The target is an archaeal DUF2007 domain-containing protein, shown here as what may be a single domain: MRRIGGGGSTPSISIGGRPPRSRRGDSSAMEVILFVERASADKLKEILLKDDLVSRANVLFKDAKPLEKEGYYVRILGSEEQCRKALELARDLAEEVSGEERERVLKLLRSEDEEMLSGFSGVFQ

The starting design is a three-helix minibinder of 91 residues: QFLIFLMYLRSKRHLKEKIKKARKELRKNGSPKEQFEEVIRYLIQFMRRAKEVLKDEKYAKYRKKALKDKKEMKKLFKEFMKEFKKAKKKQ

The predicted pose of the binder on its target:
């Protein structure tokens, strides 16, 4: 911990699809992004949904066409155990997305999430 | 495909579970920020799944159920928001 107290930078949290960050023990959410080619996407969906542990995580398939790729990005949001198991199950079907590509995918999802919440906006008034 | 409907059903269940957990945590800690963010992510997931079901003619027979479920989840989320706002005021 570099800074004491909560001064300095504000944690970037929370608006519609913002990536979680603070971390705390195993109960904190983790967020993994995968890419799966279209030919393998249905198989990956079945494998993840059939697994007792991973199916309890938040799993989203997003068509990758807006980023000009053929296939799906898959966001898995869950415990460390759930995310690790999802990576194991997906090993031969999909690749983990990291770095700048991960950030572009998260930005896209956040934008779509905000639009969706805007349509649900009566709830926030 | 029936897989979309299964993912929809799971997203509904998970949203209910996350709201229940978040309400319990708000009573314990009174520090709502992380709980709010988690509930919002699962609400968005549920809404995306519901949209897929409502758009797809293969699932037309579930359309009435999906609309009813959206109303139910909106009610639960409103109840959570009342508790969240109270907890936030204490901070």
């Amino acid at each position: 911990m570099r800074r004491i107290g909560g001064g300095g930078s504000t944690p970037s949290i929370s608006i519609g699809g913002r990536p979680p960050r603070s971390r705390r023990g195993d109960s904190s959410a983790m967020e993994v992004i995968l890419f799966v080619e279209r030919a393998s996407a249905d198989k990956l969906k079945e494998i993840l949904l059939k697994d007792d542990l991973v199916s309890r995580a938040n799993v989203l398939f997003k068509d990758a066409k807006p980023l000009e790729k053929e296939g799906y990005y898959v966001r898995i949001l869950g415990s460390e155990e759930q995310c690790r198991k999802a990576l194991e199950l997906a090993r031969d079907l999909a690749e983990e997305v990291s770095g700048e590509e991960r950030e572009r995918v998260l930005k896209l999802l956040r934008s779509e999430d905000e639009e969706m919440l805007s349509g649900f906006s009566g709830v926030f008034q | 495909q029936f897989l979309i409907f299964l993912m929809y059903l799971r997203s509904k269940r998970h949203l209910k579970e996350k709201i229940k957990k978040a309400r319990k945590e708000l009573r314990k800690n009174g520090s709502p920020k992380e709980q709010f963010e988690e509930v919002i992510r699962y609400l968005i997931q549920f809404m995306r799944r519901a949209k897929e079901v409502l758009k797809d003619e293969k699932y037309a027979k579930y359309r009435k159920k999906a609309l009813k479920d959206k109303k139910e989840m909106k009610k639960l989320f409103k109840e959570f928001m009342k508790e969240f706002k109270k907890a936030k005021k204490k901070q």

The site spans a target helix carrying D42, K45, E46 and L49, the stretch from S55 to F61, and a C-terminal helix bearing acidic E112 and D113 and nonpolar M116, L117, F120, V123 and F124. All structures and effects on binding are computed, and none has been tested experimentally. Each mutant is compared with the parent, the best design so far.

Problem. Binder K78, in helix 3, has no steady target contact. Does K78D enhance binding?

Solution. No, predicted binding is unaltered. D78 makes no steady contact either, which may explain why reversing the charge is tolerated.

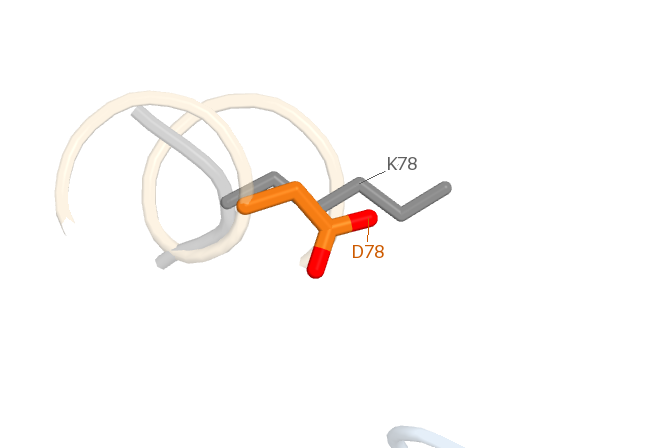
K78D, with no target residue near enough to draw; close-ups show old side chains in gray, new ones in orange and target residues in blue. These views use one predicted model apiece and draw its polar contacts as dashes; the description keeps to bonds found in a majority of the models.

Problem. Binder L3, in helix 1, rests against target K45, E46 and L49. How does L3S change affinity?

Solution. Predicted affinity is probably unchanged. Serine loses these contacts, but neighboring binder F2 now meets target K45, perhaps compensating.

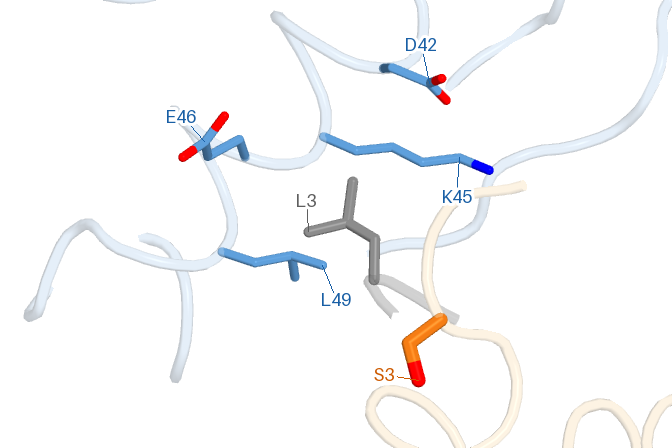
L3S with target D42, K45, E46 and L49.

Problem. In binder helix 2, E34 has no steady contact and F36 touches target F124. Does E34G+F36I compromise recognition?

Solution. No, predicted recognition is unaffected. Neither new residue engages the target, but the binder shifts and its M81 reaches target V123 and F124, possibly replacing the lost packing.

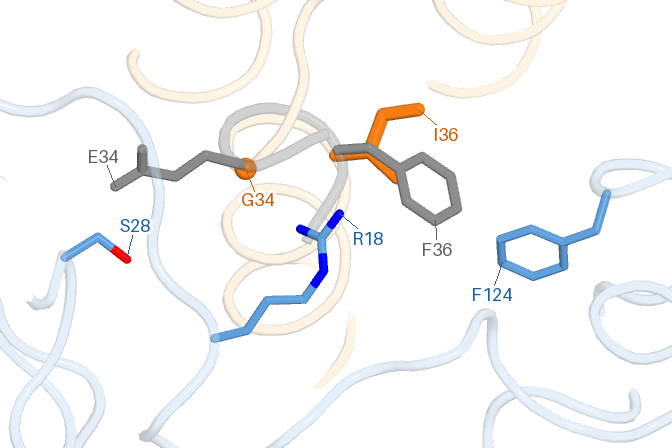
E34G+F36I with target R18, S28 and F124.

Problem. Binder R10, in helix 1, touches target L49 and hydrogen-bonds to its backbone and to S55. Binder I44, in helix 2, lies against target D113 and L117. Determine whether R10N+I44V retains, exceeds or falls short of the parent's binding.

Solution. It is predicted to fall short. No reliable pose emerges, and this pair alone cannot show which shortened side chain is responsible.

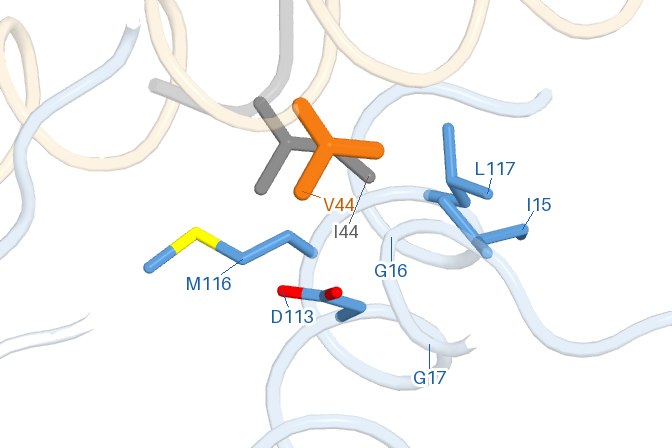
I44V with target D113, M116 and L117.

Problem. Binder H14, in helix 1, touches target R56, and binder I40, in helix 2, touches target F124. Estimate whether H14Q+I40Y improves, impairs or maintains binding.

Solution. It is expected to maintain binding. In a shifted pose, Q14 hydrogen-bonds to the target S55 backbone and the larger Y40 spans target L117 and F124. The added contacts bring no evident advantage.

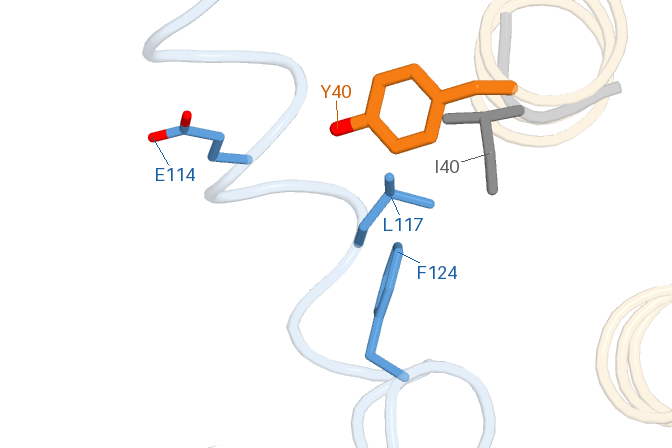
I40Y with target E114, L117 and F124.

Problem. Binder R10 contacts target L49 and S55, while binder R49, in helix 2, touches target L60 and hydrogen-bonds to the V59 backbone. Could R10N+R49N boost binding?

Solution. Yes, it is predicted to do so, and this mutant becomes the parent. N10 still touches target L49 and hydrogen-bonds to the S55 backbone, N49 has no steady contact, and binder Y42 gains packing against target A57. Shorter, neutral side chains may let the binder settle better, though neither mutation can be credited alone.

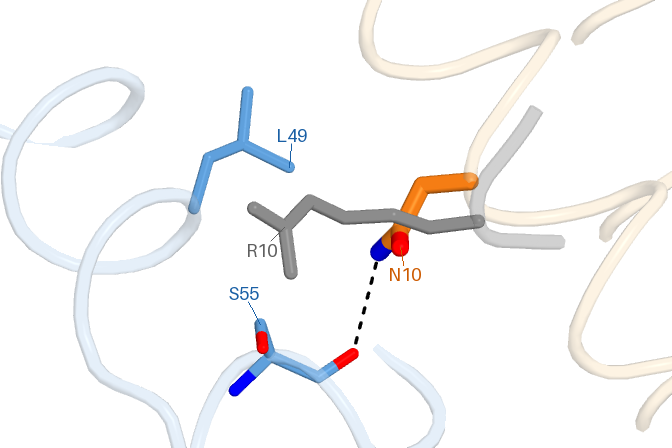
R10N with target L49 and S55.

Problem. Binder I44 still lies against target D113 and L117. Does I44V alone enhance binding?

Solution. No, it reduces predicted binding. Valine keeps both partners, but binder N10 loses its hydrogen bond and binder Y42 leaves target A57. Isoleucine's extra carbon may help seat the whole interface, which would also fit the R10N+I44V result.

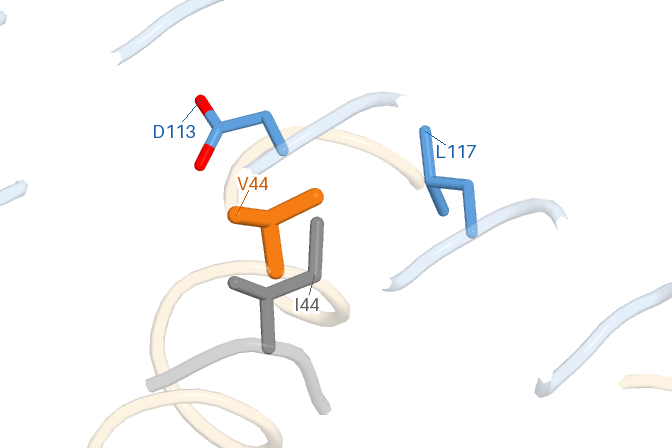
I44V with target D113 and L117.

Problem. In binder helix 2, M47 lies against target M116 and F120, and K51 grazes M116. How does M47I+K51L change affinity?

Solution. It is expected to lower affinity. I47 trades target M116 for F124, L51 has no steady contact, and the shifted pose breaks the salt bridge from binder E17 to target R56. Flexible methionine may fit here better than branched isoleucine, but K51L could also contribute.

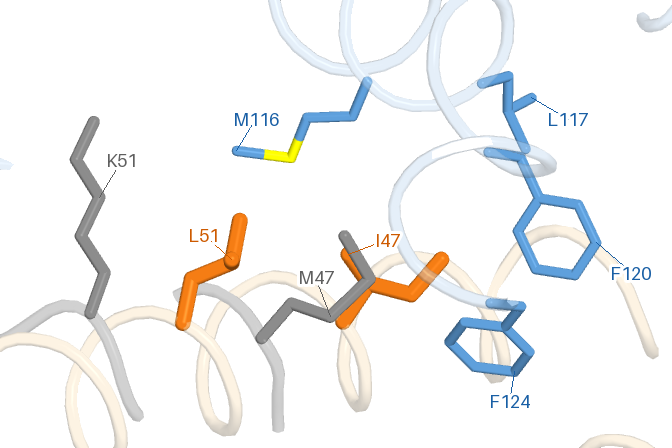
M47I+K51L with target M116, L117, F120 and F124.

Problem. Binder L6, in helix 1, touches target L49, and binder K85, in helix 3, brushes target Q125. Does L6I+K85L compromise recognition?

Solution. No, predicted recognition is unaffected. I6 preserves the nonpolar contact and L85 just reaches target P11. Binder N10 and H14 lose their hydrogen bonds to target S55 at no apparent cost.

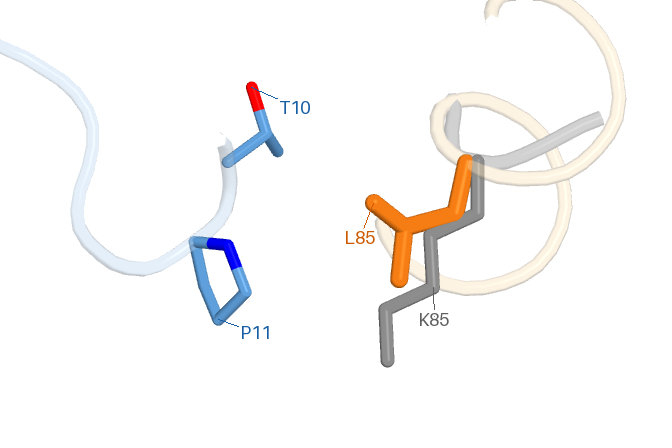
K85L with target T10 and P11, the old binder overlaid on the new pose.

Problem. Binder I44 meets target D113 and L117. A turn away, binder R48 touches target L60 and M116, hydrogen-bonds to the L109 backbone and forms salt bridges with E112 and D113. Determine how I44Y+R48F compares with the parent.

Solution. Its predicted binding falls far short, with no dependable pose. Phenylalanine cannot pair with the acidic residues, and two new rings may crowd the interface.

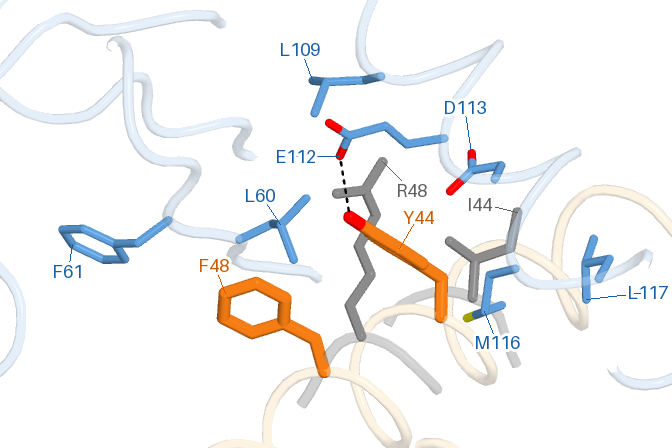
I44Y+R48F with target L60, E112, D113, M116 and L117.

Problem. Binder Y42, in helix 2, lies against target A57 and N58 and hydrogen-bonds to the backbone of R56 and N58. Estimate the effect of Y42L on binding.

Solution. It is predicted to impair binding, and the binder's placement becomes uncertain. Leucine lacks both the flat ring and the hydroxyl, and either loss could matter.

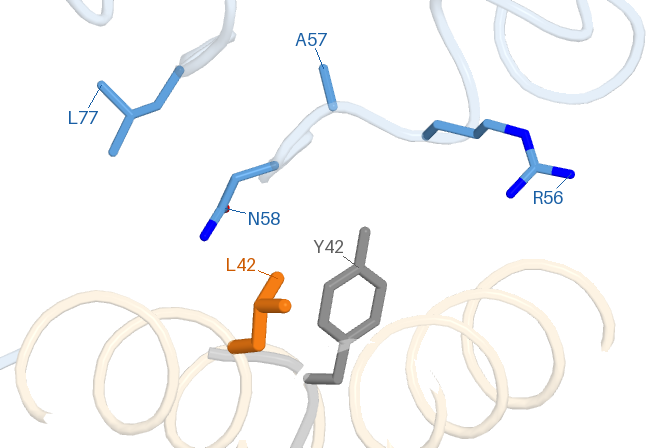
Y42L with target R56, A57, N58 and L77.

Problem. Binder M7, in helix 1, touches target K45 and F61, and binder I44 touches target D113 and L117. Could M7K+I44V boost binding?

Solution. No, predicted binding falls sharply, and no reliable pose is found. I44V is already unfavorable alone, and a lysine beside target K45 may add charge repulsion.

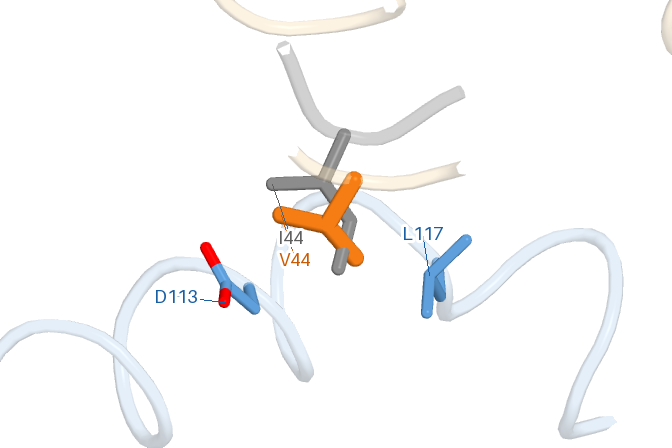
I44V with target D113 and L117.

Problem. Binder L3 now touches target D42 and E46, while binder K51 grazes target M116. Does L3F+K51F enhance binding?

Solution. No, predicted binding drops greatly and no pose can be trusted. Either bulky ring might obstruct the fit, but their effects cannot be separated.

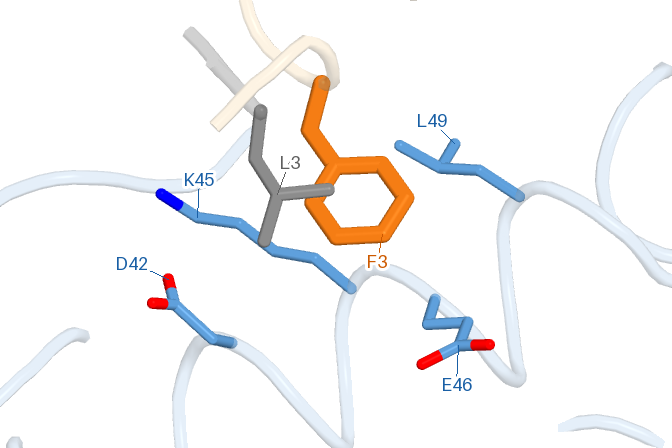
L3F with target D42, K45, E46 and L49.

Problem. Binder Y42 packs against target A57 and N58 and hydrogen-bonds to the nearby backbone. How does Y42F change affinity?

Solution. It is expected to raise affinity, and this mutant becomes the parent. F42 keeps the packing without the hydrogen bonds. Together with Y42L, this suggests that the ring is what matters, while the hydroxyl may not repay the cost of shedding water.

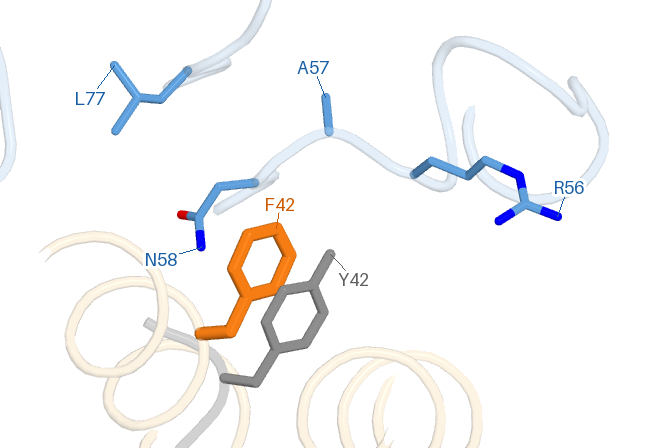
Y42F with target R56, A57, N58 and L77.

Problem. Binder F42 covers target A57 and N58, and binder K85 brushes target Q125. Does F42E+K85F compromise recognition?

Solution. Yes, predicted recognition is severely compromised. The pose moves, E42 only skims target N58, and F85 has no steady contact. Replacing the ring with a charge is the likelier cause, given Y42L, though it is not isolated.

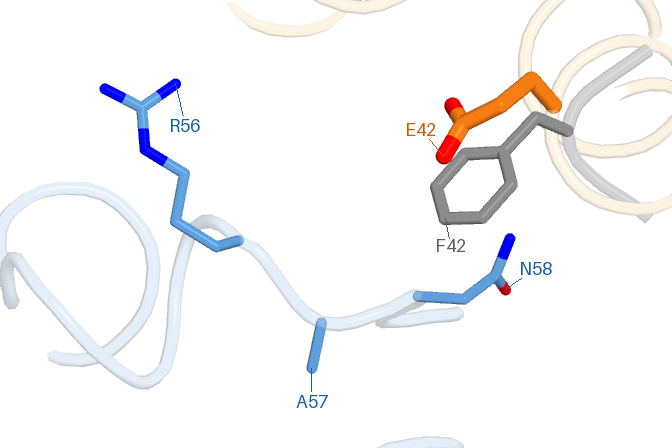
F42E with target R56, A57 and N58.

Problem. Binder M47 contacts target M116 and F120, while binder K88, in helix 3, has no steady partner. Determine whether M47N+K88Q matches the parent's binding.

Solution. It is predicted to fall short. N47 keeps only target F120, and Q88 remains unengaged. As with M47I+K51L, contact with target M116 is lost, suggesting that this patch favors a long nonpolar side chain.

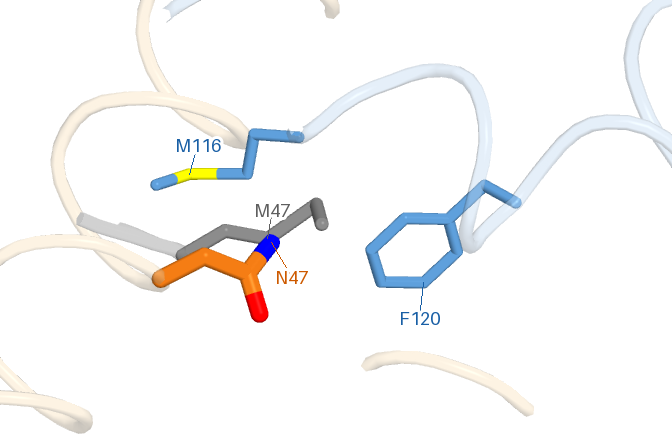
M47N with target M116 and F120.

Problem. Binder L6 now only grazes target L49. Binder R41, in helix 2, touches target L77 and makes a backbone hydrogen bond with N58. Estimate the effect of L6N+R41H on binding.

Solution. It is expected to maintain binding. Despite a shift in pose, both new residues keep the old contacts, which apparently need neither leucine nor arginine.

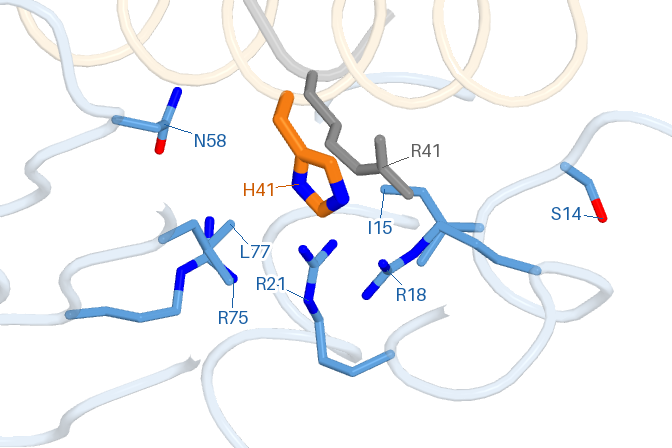
R41H with target R18, R21, N58, R75 and L77.

Problem. Binder E17, in helix 1, forms a salt bridge with target R56. Binder R48 pairs with target E112 and D113 and touches L60 and M116. Could E17D+R48G boost binding?

Solution. No, it is predicted to weaken binding greatly, and no credible pose remains. Glycine removes the side chain and may loosen helix 2, while aspartate shortens the reach toward target R56. Both mutants lacking R48 fare badly, although each carries a second mutation.

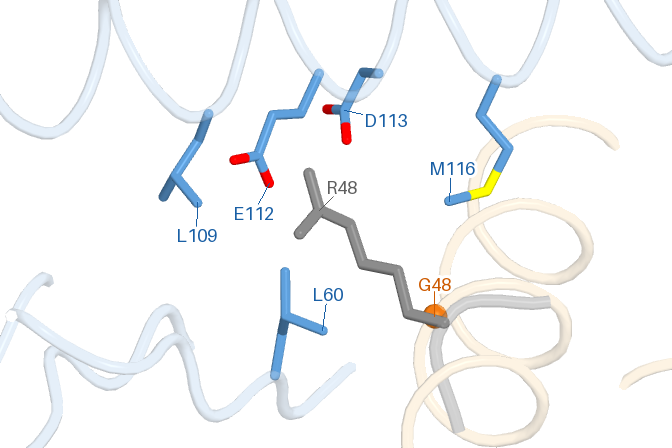
R48G with target L60, L109, E112, D113 and M116.

Problem. Binder L3 touches target D42 and E46, and binder L6 grazes target L49. Does L3I+L6R enhance binding?

Solution. Yes, predicted binding improves greatly, making this mutant the parent. In a shifted pose, I3 lies against target K45 and E46, while R6 forms a salt bridge with E46 and packs against L49. Arginine plausibly serves both neighbors with its charged tip and long stem, though I3 may share the credit.

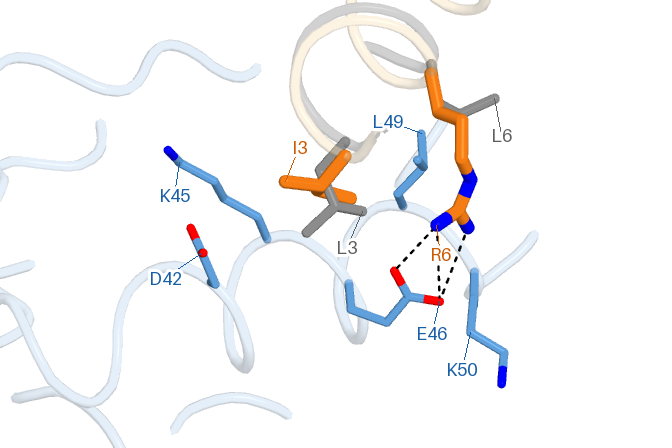
L3I+L6R with target D42, K45, E46, L49 and K50.

The best design carries L3I+L6R+R10N+Y42F+R49N and is predicted to bind far better than the start, with a confidently modeled interface: QFIIFRMYLNSKRHLKEKIKKARKELRKNGSPKEQFEEVIRFLIQFMRNAKEVLKDEKYAKYRKKALKDKKEMKKLFKEFMKEFKKAKKKQ

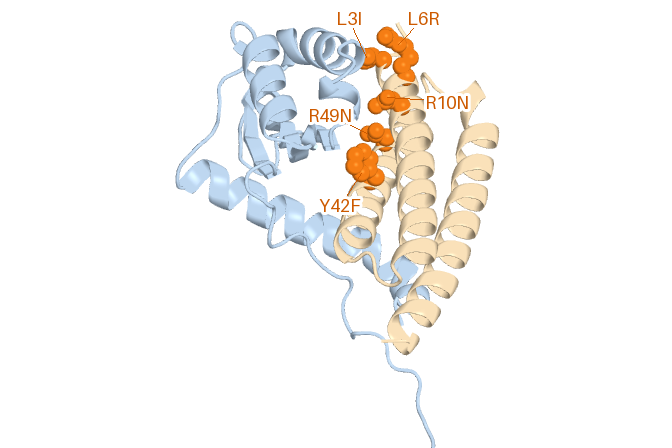
The final complex, with the target in pale blue, the binder in pale orange and side chains that differ from the start as orange spheres.

The predictions favor an interface centered on binder helix 2: a phenylalanine ring at 42 against target A57 and N58, isoleucine at 44 against D113 and L117, methionine at 47 across M116 and F120, and arginine at 48 paired with E112 and D113. In helix 1, they favor I3 with R6 at target E46, M7 beside target K45 and F61, and N10 near target S55, the last introduced together with N49. Binder I40, F77 and M81 cover the nonpolar patch at target V123 and F124, while positions 36, 41 and 78 appear tolerant.

The predictions argue most directly against leucine at binder position 42 and valine at 44. Paired mutations also caution against losing M47 or R48, placing glutamate at 42 or lysine at 7, and adding rings at 3 and 51 together.